# Side-chain substitutions in a minibinder against ribonuclease HII

This site on ribonuclease HII from Mycoplasmatota poses a mixed chemical problem. Lysines and arginines lie among acidic residues, tyrosines and glycine-containing loops, so a binder has to cover nonpolar surface while compensating for the water it strips from polar groups. The binder here was a helical, 80-residue minibinder. All structures were modelled, so every effect on binding described below is a prediction, not a measurement.

Target sequence: MNKFEQDLLKDNQPIEYLAGTDEAGRGCLAGPLVVGAVILPRDYHNPAIKDSKKLSEKKRLELYDEIINVAISYQIIVMSVKEVEDLNPKRASIVGMERAISRLSVKPDLILTDAEKIDAKFNYIAIIDGDNLSQTIGAASILAKVYRDNLMQEYHQQFPQYHFDQNKGYGTKHHLAMLKEHGYTAIHRKTYQPIKTMVAENLE

Starting binder: DEQEEFLFLMEKMFLLFEDFVEWLRDRGYKNYEPHDFMLPALEYLFKNYLDDSNESEFLYARKKMMPFEYELFLKFLKER

Computed backbone of the complex, before any changes:
Amino acid sequence: MNKFEQDLLKDNQPIEYLAGTDEAGRGCLAGPLVVGAVILPRDYHNPAIKDSKKLSEKKRLELYDEIINVAISYQIIVMSVKEVEDLNPKRASIVGMERAISRLSVKPDLILTDAEKIDAKFNYIAIIDGDNLSQTIGAASILAKVYRDNLMQEYHQQFPQYHFDQNKGYGTKHHLAMLKEHGYTAIHRKTYQPIKTMVAENLE
Amino acid sequence: DEQEEFLFLMEKMFLLFEDFVEWLRDRGYKNYEPHDFMLPALEYLFKNYLDDSNESEFLYARKKMMPFEYELFLKFLKER
């Protein structure tokens, strides 16, 4: 545990299994939403674990490998494009967190979420800026980000004109231009602008 | 790098508009989604953050905030 987690749990009931969870890809125009959940050993501390978006890609990959090897348990949940469309991104993140936690091989005593409220049946604390404050949330963030980036690399091979390897499915200037020129793909989230309008025009 | 920093800002903007849409829903405006506001905001962000003034690349940002929507957004910002 890092100092924040030690201070958070200082006077609480004994916590043997502390879980952290976070998502990646919530605001994208394309691709799945990915959720990570992890339980780290209580004596594990790595100050290099920070918000995945603030780390270099090389450093994230190195930490990803370390985390999966040291974790007591971890889960990576892929919320499909259809699930994101049916639920909306916020609901898909919450459902993904609940699934990831439920599928951990060890039942956590306490769960730390990155600012999200999940079902009250779970014993959790939502931590604002949690991926910067909690090492365990930061580890989950790295799992989600690295796994999702790899999926977007694979989609880039299938749909190279959109540059998913660079924009990760976000609505960058180039991505929007390619939507205009080439249309949308099966992995575009069809319930969101600008794709929603493009879908309606195709049905006409 | 600048690309990843820009993607982080886009995600932060999306989260802001998720909160705005919930704030609107609580006040009876139930037909909005976060992406209704993302396209207008991206036009502004591309011009100002990346020092890129070519408006033709923002063709999908056709839907602009209506004046009443913008006034509601300013009120949301003051209340949050």

Each variant was built from, and compared with, the best design up to that point, called the reference.

## H35Y

Binder His35, in helix 2, rested against target Tyr192 and Gln193. With tyrosine in its place, predicted affinity rose, and the variant became the reference.

Tyr35 kept both contacts, reached target Leu29 and hydrogen-bonded to the backbone of target Gly27. Binder Phe14 also gained contact with target Tyr192. The longer side chain probably helped by spanning two target loops, its hydroxyl reaching a partner that histidine had not.

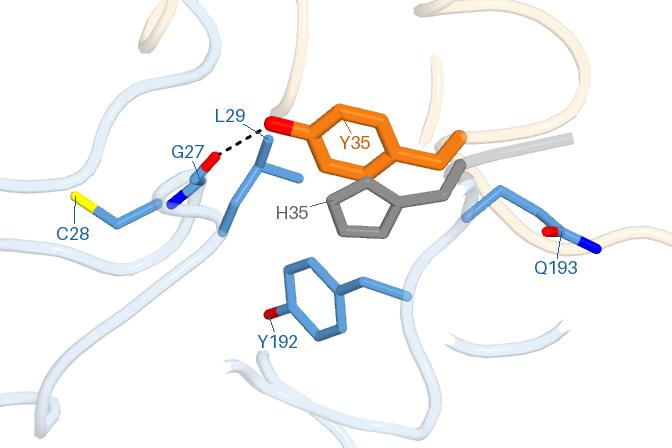
H35Y, with the old side chain in gray, the new one in orange, and target residues including Gly27, Leu29, Tyr192 and Gln193 in blue. Only one of the repeated predictions is pictured each time, with dashes for its possible hydrogen bonds; the text follows the consensus of the predictions, so the two can differ.

## L7E

In binder helix 1, Leu7 lay against target Asn167, Lys168 and Tyr170. Replacing it with glutamate made the modelled interaction stronger, so the reference became H35Y+L7E.

Glu7 still touched target Tyr170 and formed a salt bridge with target Lys145. Nearby, binder Gln3 gained a hydrogen bond to the backbone of target Asn167, and binder Phe6 met target Gly171 and Thr172, while binder Met10 lost Gly171. Glutamate likely suited this spot because its methylene groups could preserve some packing while its carboxylate paired with the lysine.

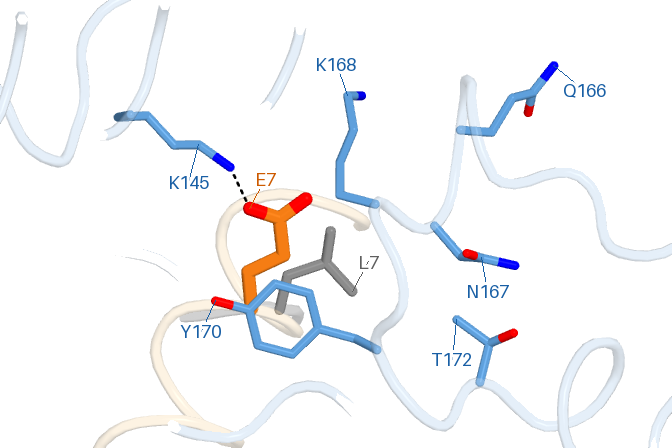
L7E beside target Lys145, Asn167, Lys168 and Tyr170.

## L39A

Binder Leu39, in helix 2, touched target Gln193 and Pro194 and was trimmed to alanine. Predicted affinity fell sharply, and leucine was kept.

Ala39 had no consistent target partner. Binder Glu33 gained a salt bridge with target Lys196 but lost its hold on target Tyr192 and Gln193, and binder Phe58 left target Leu176. The leucine's bulk seems to have both filled space and helped seat its neighbors.

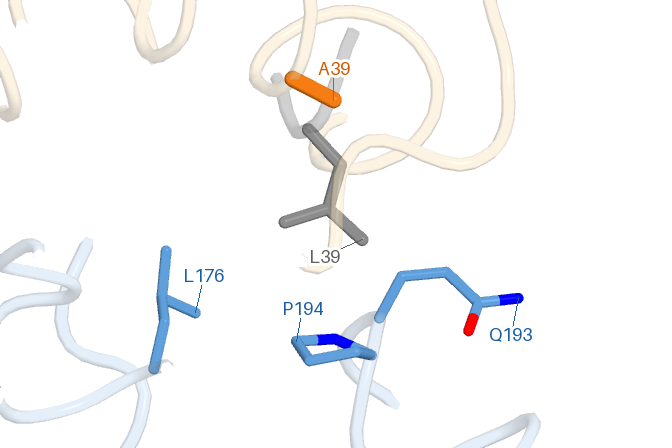
L39A with target Leu176, Gln193 and Pro194.

## E11D

Binder Glu11, in helix 1, hydrogen-bonded to the backbone of target Arg26 and Gly27 and to target Tyr170, while lying against Arg26 and Tyr170. Shortening it to aspartate left predicted affinity essentially unchanged, and the reference kept glutamate.

Asp11 retained the Tyr170 interactions and gave up the backbone bonds, but formed a salt bridge with target Lys53. One polar arrangement may have roughly paid for the other.

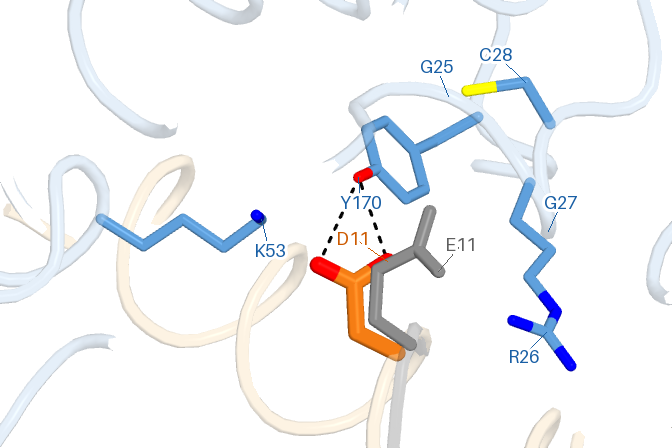
E11D among target Arg26, Gly27, Lys53 and Tyr170.

## E11F

The same glutamate, with its bonds to the target's Arg26–Gly27 backbone and Tyr170, was exchanged for phenylalanine. The predicted effect was negative, and the substitution was dropped.

Phe11 only leaned on target Arg26. A phenyl ring cannot replace a carboxylate's hydrogen bonds, so it probably left the target's polar groups poorly satisfied.

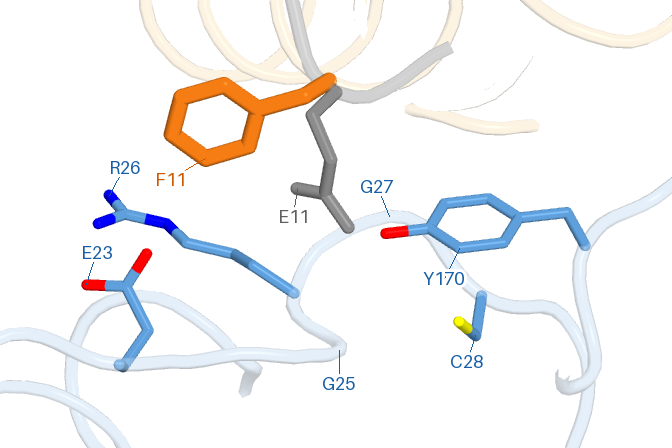
E11F near target Glu23, Arg26, Gly27 and Tyr170.

## E11W

Tryptophan, a large aromatic residue with a ring NH, also took the place of binder Glu11 beside target Arg26, Gly27 and Tyr170. By the model, this variant was less likely to bind, so Glu11 stayed.

Trp11 merely grazed target Glu23, Arg26 and Lys53. New salt bridges from binder Glu33 and Asp36 to target Lys196 did not make up the difference. Together, the substitutions here suggest that a hydrogen-bond-accepting acid mattered more than bulk, even with target Glu23 nearby.

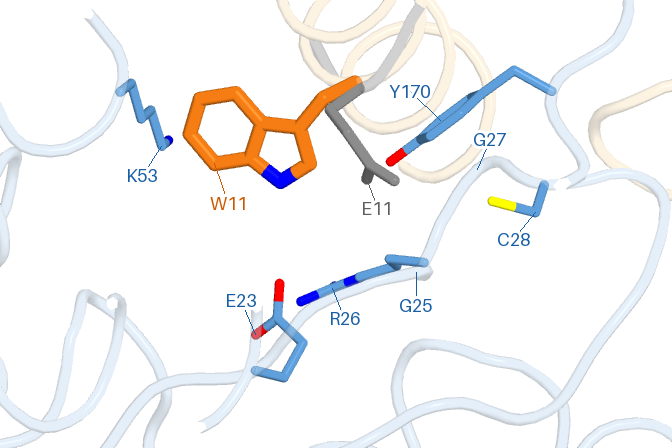
E11W with target Glu23, Arg26, Lys53 and Tyr170.

## E7D

Binder Glu7, which paired with target Lys145 and touched target Tyr170, was shortened to aspartate. The modelled interaction got weaker, and the reference was retained.

Asp7 kept the tyrosine contact without the salt bridge, and binder Gln3 lost its hydrogen bonds to the backbone of target Gln166 and Asn167. The charge was the same, so reach is the likely explanation. Unlike at position 11, the shorter acid found no alternative partner.

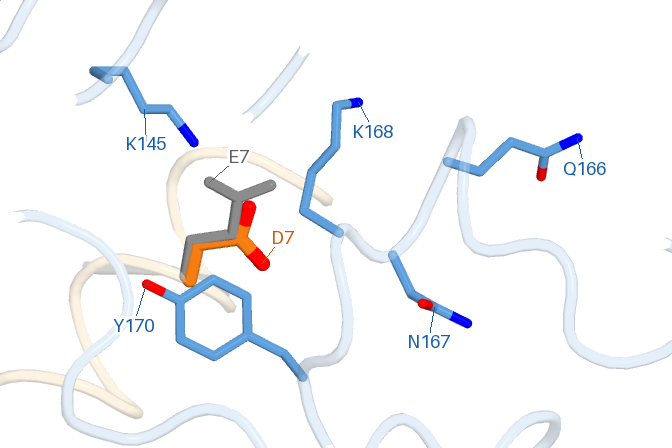
E7D beside target Lys145, Gln166, Asn167 and Tyr170.

## S53A

Ser53, in a binder loop, only brushed target Lys173. Changing it to alanine made the design much less likely to bind, by the model, and serine was kept.

The variant could not be placed reliably on the target, and the original glancing contact does not explain so large an effect. Serine hydroxyls often stabilize loops from within, but that remains a conjecture here.

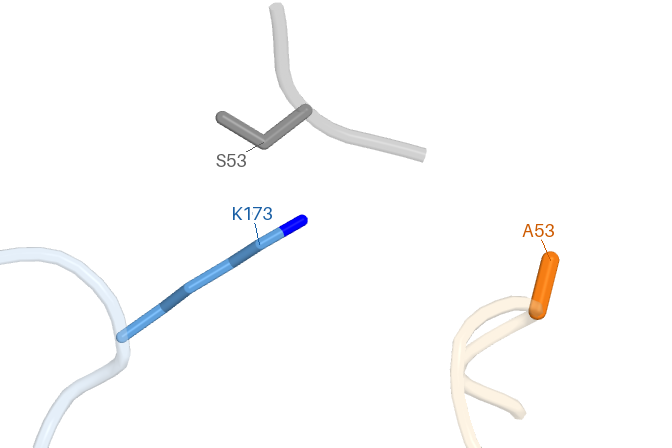
S53A near target Lys173, with the variant laid onto the reference's pose.

## E33Q

Binder Glu33, a loop residue, lay against target Tyr192 and hydrogen-bonded to the backbone of target Gln193. Substituting glutamine, its neutral counterpart, had a strongly negative predicted effect and was not carried forward.

Gln33 made no lasting target contact. Binder Phe8, Glu18 and Tyr60 also lost packing against target Lys53, Lys90 and Lys180, respectively. An amide is a weaker hydrogen-bond acceptor than a carboxylate, which may have loosened an anchor that helped position the wider interface.

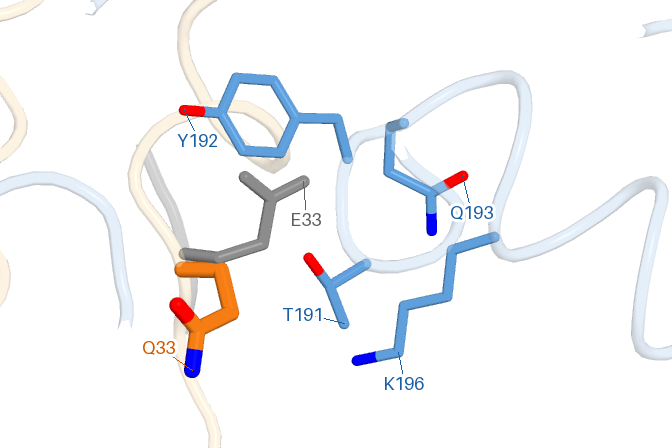
E33Q with target Thr191, Tyr192, Gln193 and Lys196.

## F46T

Phe46, in binder helix 2, covered target Thr172 and Lys173. With threonine there, predicted affinity fell, so phenylalanine remained.

Thr46 touched the same residues. Binder Leu42 gained contact with target Leu176, while binder Phe58 lost it and binder Tyr60 left target Lys180. The small, polar side chain probably buried less surface than the ring, despite having the same neighbors.

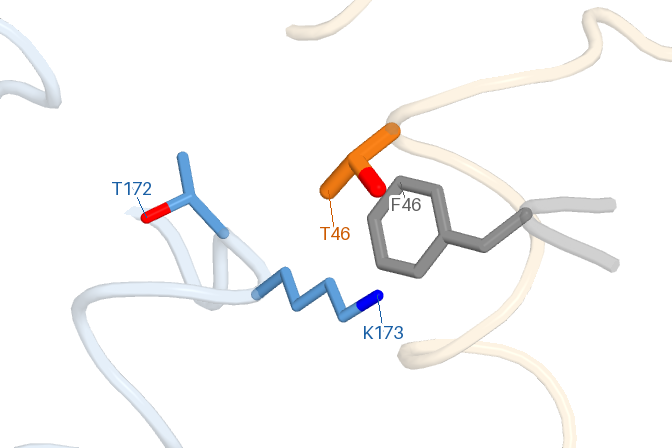
F46T against target Thr172 and Lys173, with the old binder laid onto the new pose.

## E7V

Valine replaced binder Glu7, the partner of target Lys145 and Tyr170. The modelled interaction became much weaker, and Glu7 was kept.

Val7 touched only Tyr170. Binder Gln3 lost its bonds to the target backbone, as with aspartate, and binder Glu11 also lost its bond to the backbone of target Arg26. Leucine had offered length and aspartate charge, but valine had neither, and its β-branching suits helices poorly. These drawbacks plausibly added up.

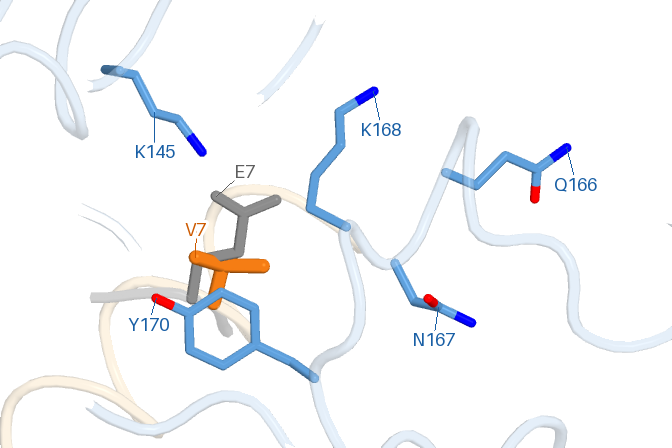
E7V beside target Lys145, Gln166, Asn167 and Tyr170.

## F14Y

Binder Phe14, in helix 1, nestled among target Arg26, Gly27, Pro89 and Tyr192. Adding a hydroxyl to make tyrosine lowered predicted affinity, and the reference stood.

Tyr14 kept all those contacts and added a hydrogen bond to target Tyr192, but binder Glu18 lost its bond to the backbone of target Lys90. The new bond may not have repaid the cost of desolvating and accommodating the hydroxyl.

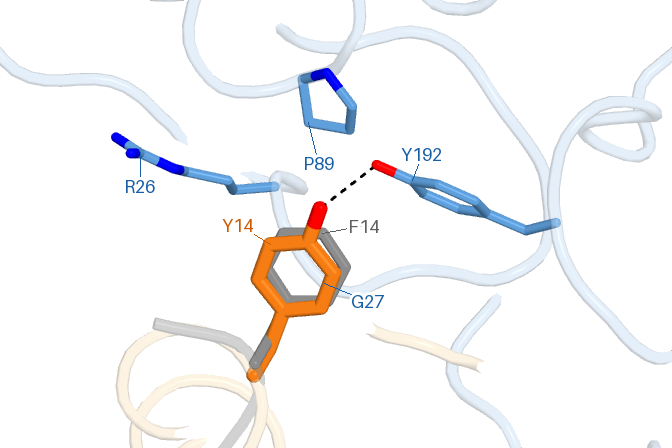
F14Y among target Arg26, Gly27, Pro89 and Tyr192.

## F14E

Glutamate was substituted for binder Phe14, putting an acid where the ring had met target Arg26, Gly27, Pro89 and Tyr192. Predicted affinity dropped steeply, and Phe14 was retained.

The model gave no dependable binding arrangement, so new contacts could not be assigned. Loss of aromatic packing is a likely cause, perhaps compounded by placing another negative charge near target Glu23 and binder Glu11 and Glu18.

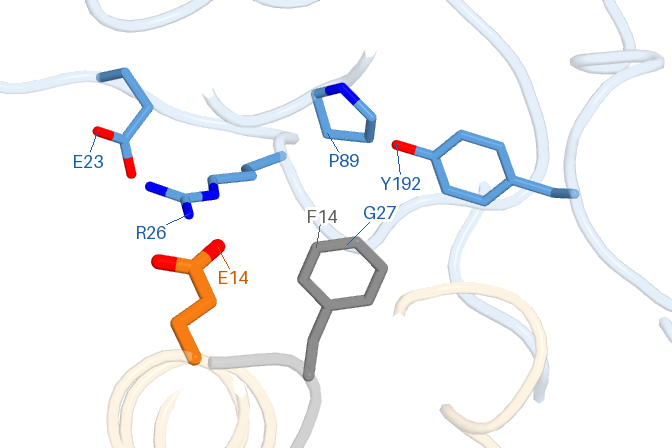
E14 replacing phenylalanine in F14E, with target Glu23, Arg26, Gly27, Pro89 and Tyr192.

## R62F

Arg62, in binder helix 3, had no regular contact with the target and was changed to phenylalanine. The predicted effect was positive, making H35Y+L7E+R62F the reference.

Phe62 had no stable target partner either. Elsewhere, binder Asp36 gained a salt bridge with target Lys196, and binder Gln3 and Phe46 gained packing against target Asn167 and Leu176, respectively, while binder Glu18, Phe58 and Tyr60 lost some packing. A shift in how the binder's helices sat is possible, but the contacts give no direct explanation.

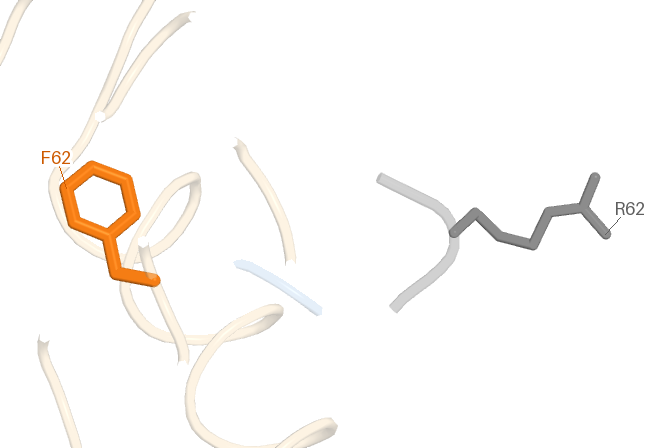
R62F, with the old binder laid onto the new pose and no target residue close enough to draw.

## F68K

Phe68, in binder helix 4, had no consistent target partner and was changed to lysine. The model rated this variant more likely to bind, and it became the reference.

Lys68 did not settle against the target, although binder Asp36 gained a hydrogen bond to target Gln193. Lysine may have suited the local environment on the binder better, but any such benefit was indirect and its cause is uncertain.

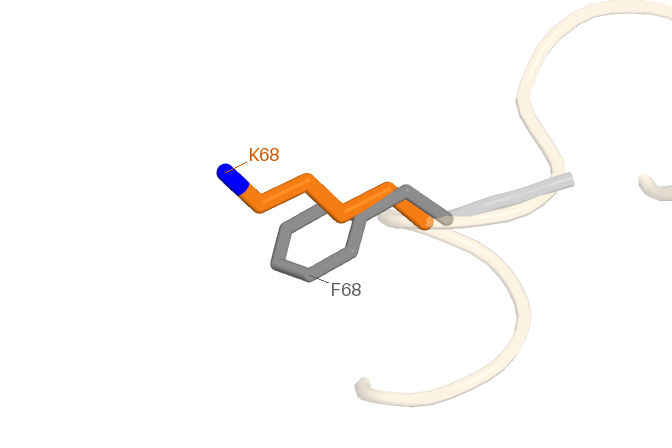
F68K, with no target residue near enough to be shown.

## H35Y+L7E+R62F+F68K

This combination was the best design overall. Its predicted affinity was far higher than that of the starting binder, and its interface was modelled with confidence.

Final binder: DEQEEFEFLMEKMFLLFEDFVEWLRDRGYKNYEPYDFMLPALEYLFKNYLDDSNESEFLYAFKKMMPKEYELFLKFLKER

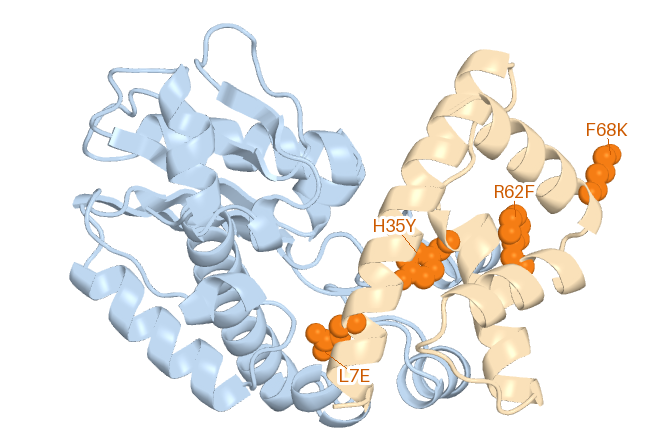
The whole final complex, with the target pale blue, the binder pale orange and the side chains of H35Y+L7E+R62F+F68K as orange spheres.

## What this target wants from a binder

Along binder helix 1, the predictions favored acids that could reach specific partners: glutamate at position 7 for target Lys145, and glutamate or aspartate at 11 beside target Tyr170. Position 14 did best with a nonpolar phenyl ring against target Arg26, Gly27, Pro89 and Tyr192. Binder Glu4, Glu18 and Glu22 formed salt bridges with target Arg60, Arg26 and Lys90, respectively, though their contributions were not tested.

Around target Tyr192 to Pro194, the models preferred a carboxylate at binder position 33, a tyrosine at 35 that reached across to target Gly27, and leucine's bulk at 39. They also favored phenylalanine at binder position 46, over target Thr172 and Lys173. Binder Ser53, Phe62 and Lys68 were preferred despite little or no direct contact.

The predictions argued against aromatic residues at binder position 11, shorter or nonpolar residues at 7, added polarity at 14, a neutral amide at 33, and smaller side chains at 39, 46 or 53. Even seemingly conservative substitutions could lower predicted affinity, so each side chain is best judged by whether its length, charge and polarity fit the target groups it faces.